# Side-chain chemistry of a minibinder against the protease Prp

The ribosomal processing cysteine protease Prp from unclassified Mycoplasmatales presents a largely helical site in which aliphatic and aromatic side chains lie among amides and hydroxyls. A binder must cover that nonpolar surface while accommodating polar groups that would otherwise bond to water.

Target sequence, possibly a single domain: MTCLLYKLDKKNNFQCITIKGHANYTKTKKDIVCAAISAITNGTVNFLQLHYENDCKIYYQSANISIYPLNNNFECQLCLRLMFYQLENIANFYPDYLKISNTQIFERVT

Starting 72-residue minibinder: SSEMEKFLLLLISFFQVMLKLLASGGSELSEEVEEMLDEFIESGEEFIKESSSPKAVKVVKDMVDLAKEMKN

The predicted pose of the binder on its target:
Amino acid sequence: MTCLLYKLDKKNNFQCITIKGHANYTKTKKDIVCAAISAITNGTVNFLQLHYENDCKIYYQSANISIYPLNNNFECQLCLRLMFYQLENIANFYPDYLKISNTQIFERVT
Amino acid sequence: SSEMEKFLLLLISFFQVMLKLLASGGSELSEEVEEMLDEFIESGEEFIKESSSPKAVKVVKDMVDLAKEMKN
């Protein structure tokens, strides 16, 4: 199961996105839902590193990827919103594969 | 399952086209991107006609509408 954790500022810009997975290495089991999650996540990270390396800081830790926007670059934020939209669709239709959580909501609602 | 695969392929296809549009920085659409948009729209409209899931149809319809807007 993959988890996406995110935090927004007051203008709905992403302050951080962390994608936690159980896959920290390649397994032989093929799963179209997991493949879709990986394609979207890695595609976004590769795109940001190629075109917006000064606008986003990306950290890799074992099975986790964390994306920290360093500024309010519009194209970087739009790229993150595109990733979020597609992953949100997967989570809504396949909740056993992906869970999305706003860390601010957990702090606020408790 | 066949509907699941079609839906996920539409999500990935839309994502790939949108990333290519972002990389172009608002330049005139390349022949490749225009073909990708046309193929996505055709596949998306077929899904809308055949799917029995109103939720999936809404998601695909929103993507198709955006793709059509990008061609203008």

All structures and binding effects described here were computed, and none is an experimental finding. Each mutant was made from, and compared with, the best design up to that point, called the parent sequence. Changes always refer to binder residues.

## 1. Positions 7 and 19

Introducing Phe7 to Lys and Leu19 to Met produced a decline in predicted binding. In the parent's first helix, Phe7 lay against target Phe93 and Tyr94, and Leu19 against target Phe47 and Leu82. The mutant could not be placed reliably, but exchanging a ring for a charge beside aromatic partners may have been costly.

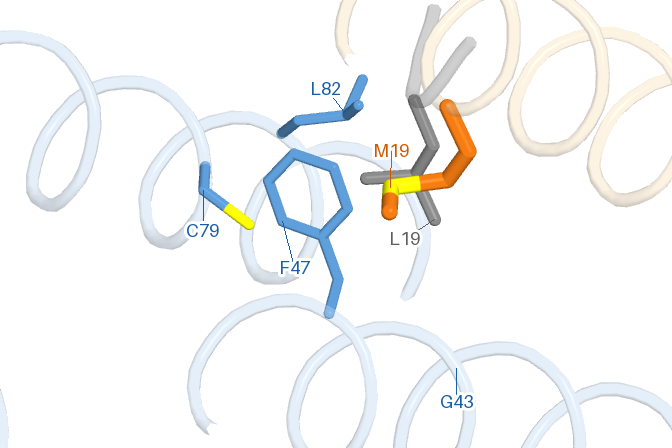
Leu19 to Met, overlaid on the parent pose near target Phe47 and Leu82, with the old side chain gray, the new one orange and target residues blue. Dashes in these pictures mark polar contacts in a single prediction; the text follows the consensus of the predictions, so the two can differ.

## 2. Positions 4, 8 and 23

Met4 to Ser, Leu8 to Met and Ala23 to Ser were read by the model as a probable loss in affinity. Leu8 had nestled among target Ile32, Val33, Ala36, Ile90 and Tyr94, while Met4 met target Tyr94 and Ala23 met target Phe47. No dependable pose emerged, though serine plausibly suited these nonpolar contacts less well.

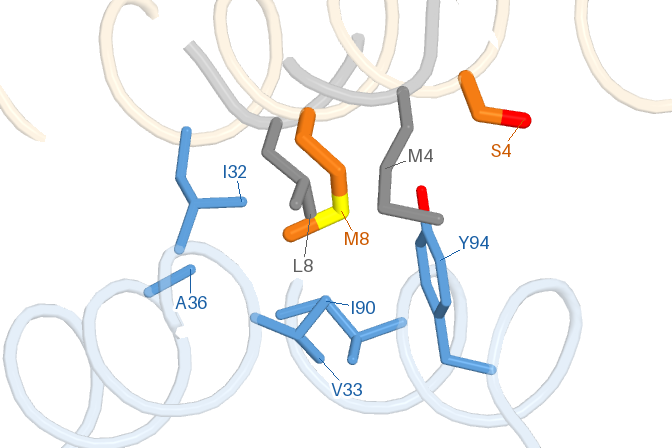
Leu8 to Met and Met4 to Ser, with target Ile32, Val33, Ala36, Ile90 and Tyr94.

## 3. Positions 14 and 55

Set against the parent, the mutant carrying Phe14 to Trp and Lys55 to Tyr was predicted to bind more weakly. Phe14 had only grazed target Leu82 and Gln86, and Lys55, in the third helix, had rested on target Phe93. The new rings' placement was uncertain, so the contacts left the loss unexplained.

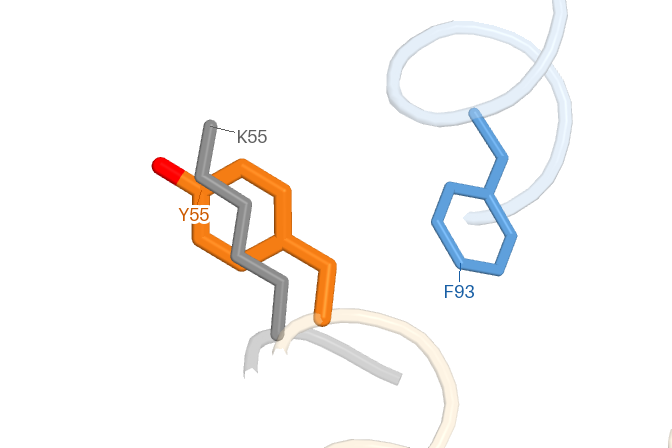
Lys55 to Tyr beside target Phe93.

## 4. Positions 11, 59 and 63

After Leu11 to Gln, Val59 to Leu and Met63 to Val, modelled binding moved downward. Leu11 had contacted target Gln86, Asn89 and Ile90, while in the third helix Val59 met target Asn89 and Phe93, and Met63 met target Tyr85. Without a trustworthy pose, added polarity at 11 could not be separated from altered shape at the others.

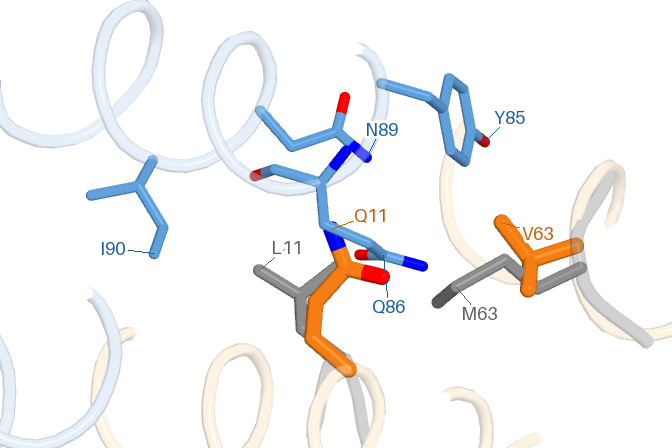
Leu11 to Gln and Met63 to Val, overlaid on the parent pose near target Tyr85, Gln86, Asn89 and Ile90.

## 5. Positions 4 and 12

Introducing Met4 to Glu and Ile12 to Val gave a large improvement in predicted binding. Glu4 retained the contact with target Tyr94, and Val12, although smaller than isoleucine, reached target Ile40 as well as Ala36. The Leu11 backbone gained a hydrogen bond to target Gln86, while Phe15 lost contact with that residue. The helix may have seated more closely, but neither change was tested alone. This mutant became the parent sequence.

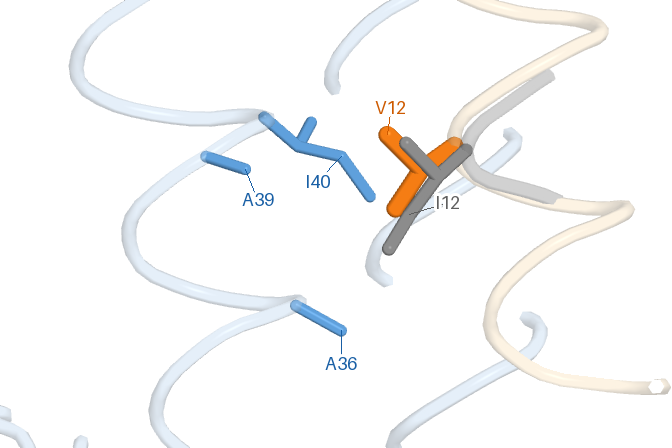
Ile12 to Val, with target Ala36, Ala39 and Ile40.

## 6. Positions 8, 19 and 55

The computed reading of Leu8 to Met, Leu19 to Phe and Lys55 to Glu was a probable large loss in affinity. Both leucines had occupied hydrophobic patches, around target Ile90 and Phe47 respectively, and Lys55 had touched target Phe93. The mutant's position was unresolved. Since both replacements for leucine were nonpolar, shape may have mattered as well as hydrophobicity.

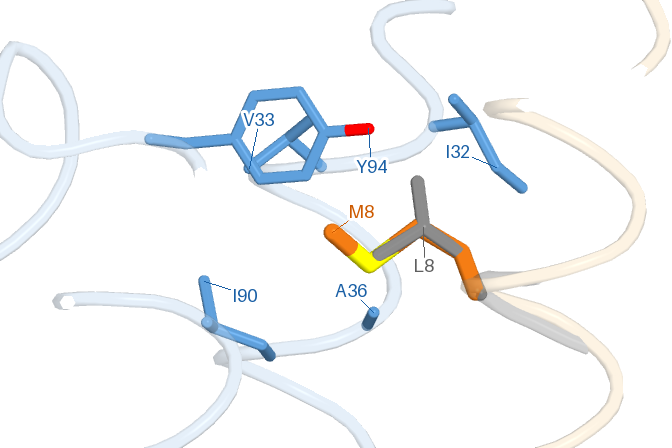
Leu8 to Met among target Ile32, Val33, Ala36, Ile90 and Tyr94.

## 7. Positions 11, 15 and 53

Compared with the parent, the mutant with Leu11 to Asn, Phe15 to Leu and Ser53 to Met was expected to bind far more weakly. Asn11 hydrogen bonded to target Asn89 but gave up target Ile90 and the backbone bond to Gln86. Leu15 kept target Ile40 and Leu82 but lost Gly43 and Thr44, and Met53, in a loop, found no lasting partner. Leu19 and Leu22 also lost target Leu82 and Cys79 respectively, suggesting a loosening that the new bond could not offset.

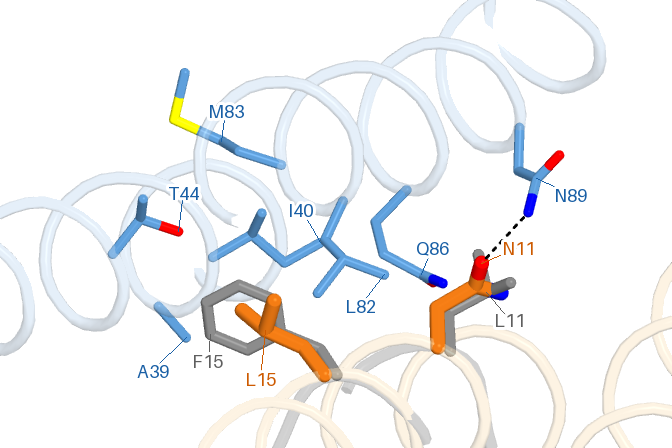
Phe15 to Leu and Leu11 to Asn, with target Ile40, Thr44, Leu82, Gln86 and Asn89.

## 8. Positions 8 and 15

Following Leu8 to Ile and Phe15 to Tyr, modelled binding moved sharply downward. Tyr15 hydrogen bonded to the target's Thr44 side chain and to the backbone of Ile40 and Thr44. Ile8, however, held only target Ile32 and Tyr94, relinquishing Val33, Ala36 and Ile90. Branching nearer the backbone may have shortened its reach, although the tyrosine could also have contributed to the loss.

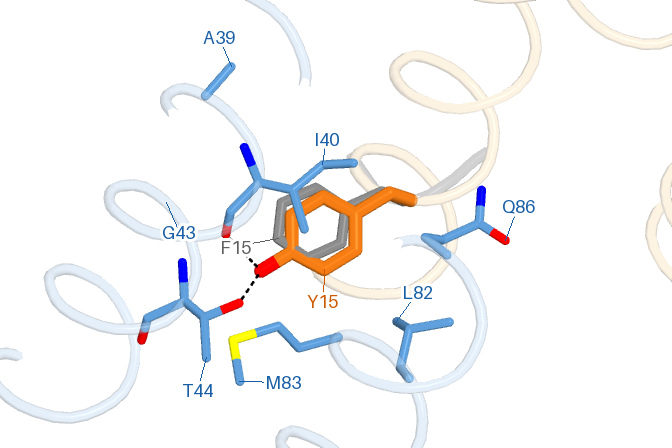
Phe15 to Tyr, with target Ile40, Thr44, Leu82, Met83 and Gln86.

## 9. Positions 7, 22 and 23

Introducing Phe7 to Tyr, Leu22 to Asn and Ala23 to Arg brought a steep decline in predicted binding. Leu22 had adjoined target Phe47, Glu75 and Cys79, with Ala23 also against Phe47 and Phe7 against target Phe93 and Tyr94. No reliable arrangement was found. All these changes added polarity beside aromatic rings, perhaps at a cost in desolvation.

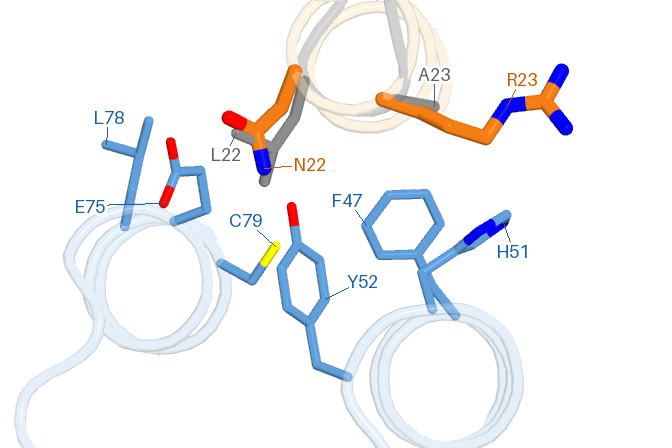
Leu22 to Asn and Ala23 to Arg, with target Phe47, Tyr52, Glu75 and Cys79.

## 10. Positions 8 and 23

Leu8 to Ala with Ala23 to Gly was judged by the model a probable severe loss in affinity. The pose was uncertain, but alanine would hardly span the pocket between target Ile32 and Ile90. Glycine also removed the methyl group that had met target Phe47, and it tends to destabilize helices.

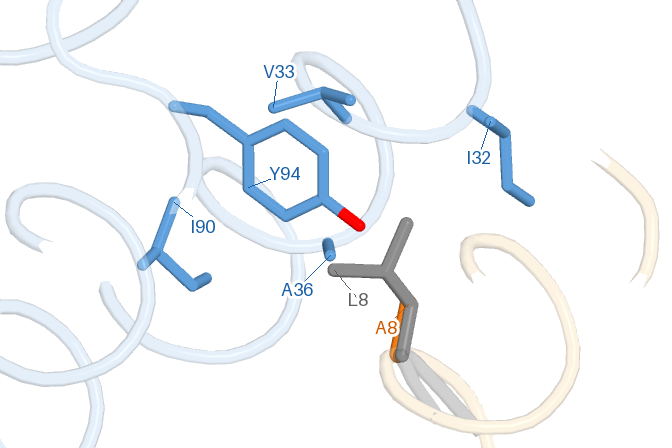
Leu8 to Ala, overlaid on the parent pose among target Ile32, Val33, Ala36, Ile90 and Tyr94.

## 11. Positions 8, 14 and 62

Relative to the parent, the mutant bearing Leu8 to Asn, Phe14 to Tyr and Asp62 to Ser was predicted to bind much more weakly. Phe14 and Asp62 had merely brushed the target near Tyr85. Suspicion therefore fell on an amide entering the hydrophobic pocket of Leu8, though no credible pose was available to confirm it.

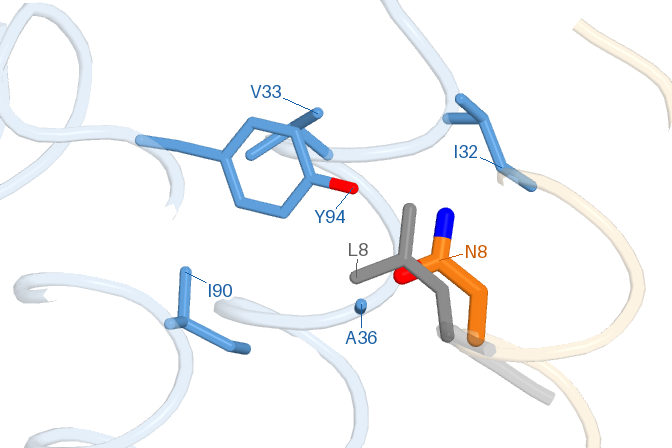
Leu8 to Asn, overlaid on the parent pose among target Ile32, Val33, Ala36, Ile90 and Tyr94.

## 12. Positions 7 and 55

With Phe7 to Leu and Lys55 to Phe, computed binding fell steeply. Both original residues had touched target Phe93, and Phe7 also reached target Tyr94. The model could not settle the complex, but a ring at 55 apparently did not substitute for the ring at 7.

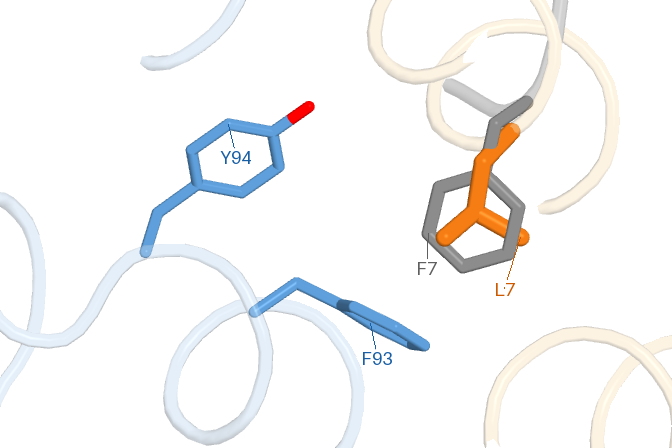
Phe7 to Leu beside target Phe93 and Tyr94.

## 13. Positions 7 and 62

Introducing Phe7 to Val and Asp62 to Phe led to a large decline in predicted binding. The mutant's placement was doubtful. Valine offered much less surface to target Phe93 and Tyr94, while phenylalanine added bulk where Asp62 had only skimmed target Tyr85. Either could have been harmful.

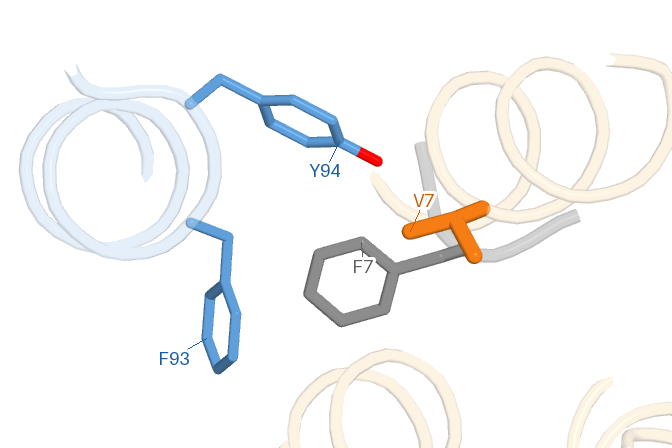
Phe7 to Val beside target Phe93 and Tyr94.

## 14. Positions 22 and 56

The model's verdict on Leu22 to Asn and Ala56 to Gly was a probable heavy loss in affinity. No convincing pose resulted. The changes withdrew nonpolar surface from both ends of the interface, at target Phe47 and Cys79 for Leu22 and target Phe93 for Ala56, and both new residues favor helices less.

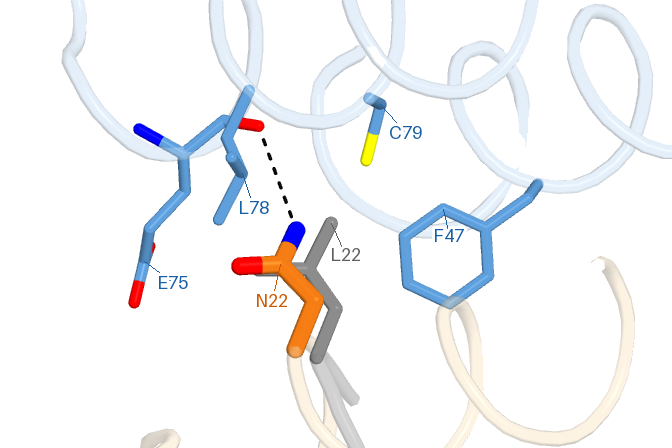
Leu22 to Asn, with target Phe47, Glu75, Leu78 and Cys79.

## 15. Positions 15 and 63

Against the parent, the mutant with Phe15 to Asn and Met63 to Gln was predicted to bind more tightly. Asn15 kept target Ile40 and Leu82, lost Gly43 and Thr44, and added Gln86. Gln63 hydrogen bonded to target Gln86, which methionine had scarcely reached, and Leu19 gained target Cys79. Amides plausibly suited this polar middle of the site, although their contributions were not separated. This mutant became the parent sequence.

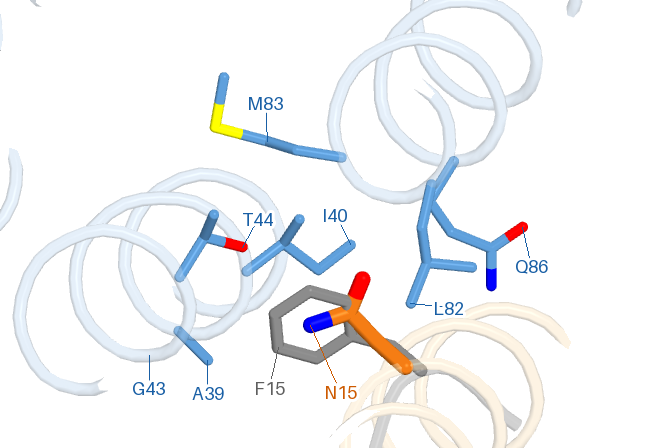
Phe15 to Asn, with target Ile40, Thr44, Leu82 and Gln86.

## 16. Positions 15 and 19

After Asn15 to Lys and Leu19 to Val, modelled binding moved far downward, and the pose became uncertain. Lysine may have put an unpaired charge between target Ile40 and Leu82. Valine may have been too short to bridge target Phe47, Cys79 and Leu82 as Leu19 had.

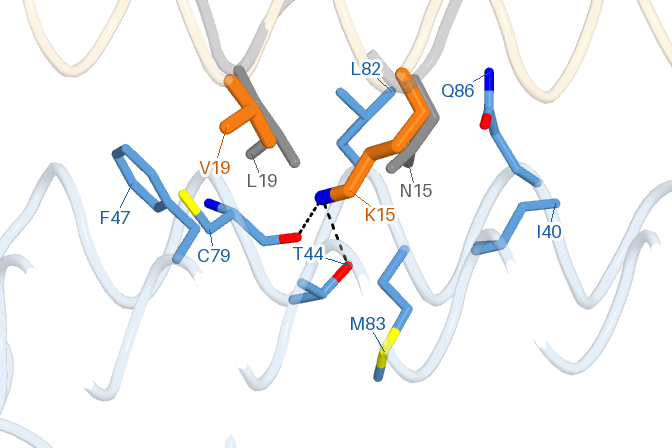
Asn15 to Lys and Leu19 to Val, with target Ile40, Phe47, Cys79, Leu82 and Gln86.

## 17. Positions 53 and 55

Introducing Ser53 to Gln and Lys55 to Glu caused essentially no shift in predicted binding, and the parent was retained. Gln53 lost serine's marginal contact with target Phe93, while Glu55 lay against that ring as lysine had. The contact probably relied on the side chain's methylene groups more than its charge, which suggested that the leucine changes accounted for the loss in mutant 6.

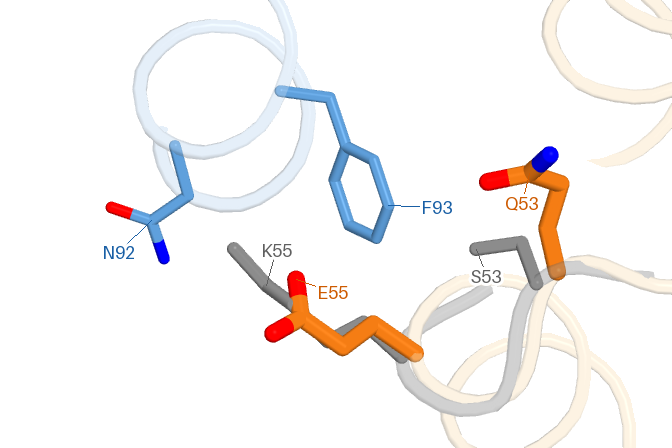
Lys55 to Glu and Ser53 to Gln, with target Asn92 and Phe93.

## 18. Positions 4, 5 and 15

Glu4 to Trp, Glu5 to Leu and Asn15 to Leu were read computationally as a probable large loss in affinity. Glu4 had lightly touched target Tyr94, Glu5 had met target Ile32, and Asn15 had sat among target Ile40, Leu82 and Gln86. With no secure pose the cause remained unclear, but added hydrophobicity did not suffice.

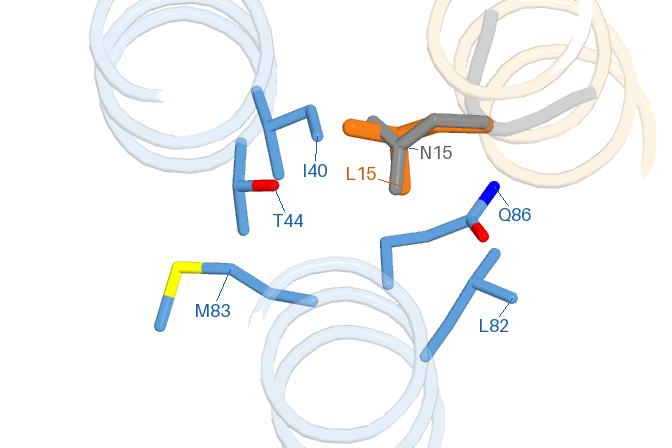
Asn15 to Leu, with target Ile40, Thr44, Leu82 and Gln86.

## 19. Positions 14, 22 and 53

Beside the parent, the mutant combining Phe14 to Tyr, Leu22 to Ile and Ser53 to Asp was expected to bind more tightly. Ile22 kept target Glu75 and exchanged Phe47 for Leu78 and Cys79, and Asn15 gained a hydrogen bond to target Thr44. Tyr14 still met target Leu82, and Asp53 remained marginal to target Phe93. Repacking at 22 may have helped, but no change was isolated. All three changes were carried forward.

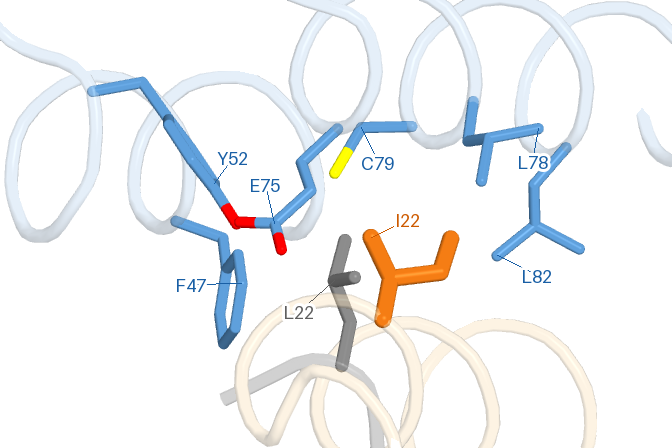
Leu22 to Ile, with target Phe47, Glu75, Leu78 and Cys79.

## What the predictions favored at this site

Mutant 19 was the best design overall, with a confidently modelled interface and predicted binding far better than at the start. It carried Glu4, Val12, Tyr14, Asn15, Ile22, Asp53 and Gln63.

Final sequence: SSEEEKFLLLLVSYNQVMLKLIASGGSELSEEVEEMLDEFIESGEEFIKESSDPKAVKVVKDQVDLAKEMKN

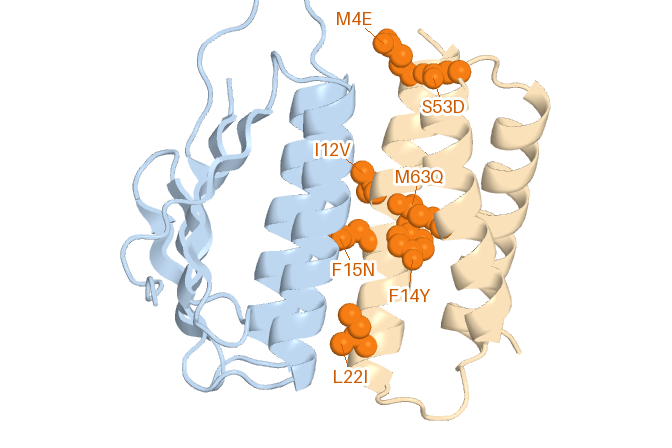
The final complex, with the target pale blue, the binder pale orange and side chains differing from the start as orange spheres.

The predictions favored nonpolar ends and a partly polar middle, with the caveat that changes always came in groups. At one end, binder Leu8 filled the pocket of target Ile32, Val33, Ala36, Ile90 and Tyr94, supported by Leu11 and Val12, while binder Phe7, Ala56 and Val59 surrounded target Phe93. At the other, binder Met18, Leu19, Ile22 and Ala23 covered target Phe47, Leu78, Cys79 and Leu82. Between them, neutral amides at binder positions 15 and 63 hydrogen bonded to target Thr44 and Gln86.

Every mutant that replaced Phe7, Leu8, Leu11, Leu19 or Ala23 was predicted to bind more weakly, even with conservative substitutes. The predictions also disfavored mutants with asparagine at 22, rings at 55, or leucine, tyrosine or lysine at 15. Position 55 appeared to accept either charge and loop position 53 several polar residues. New hydrogen bonds accompanied predicted gains only where the hydrophobic contacts at both ends were largely preserved.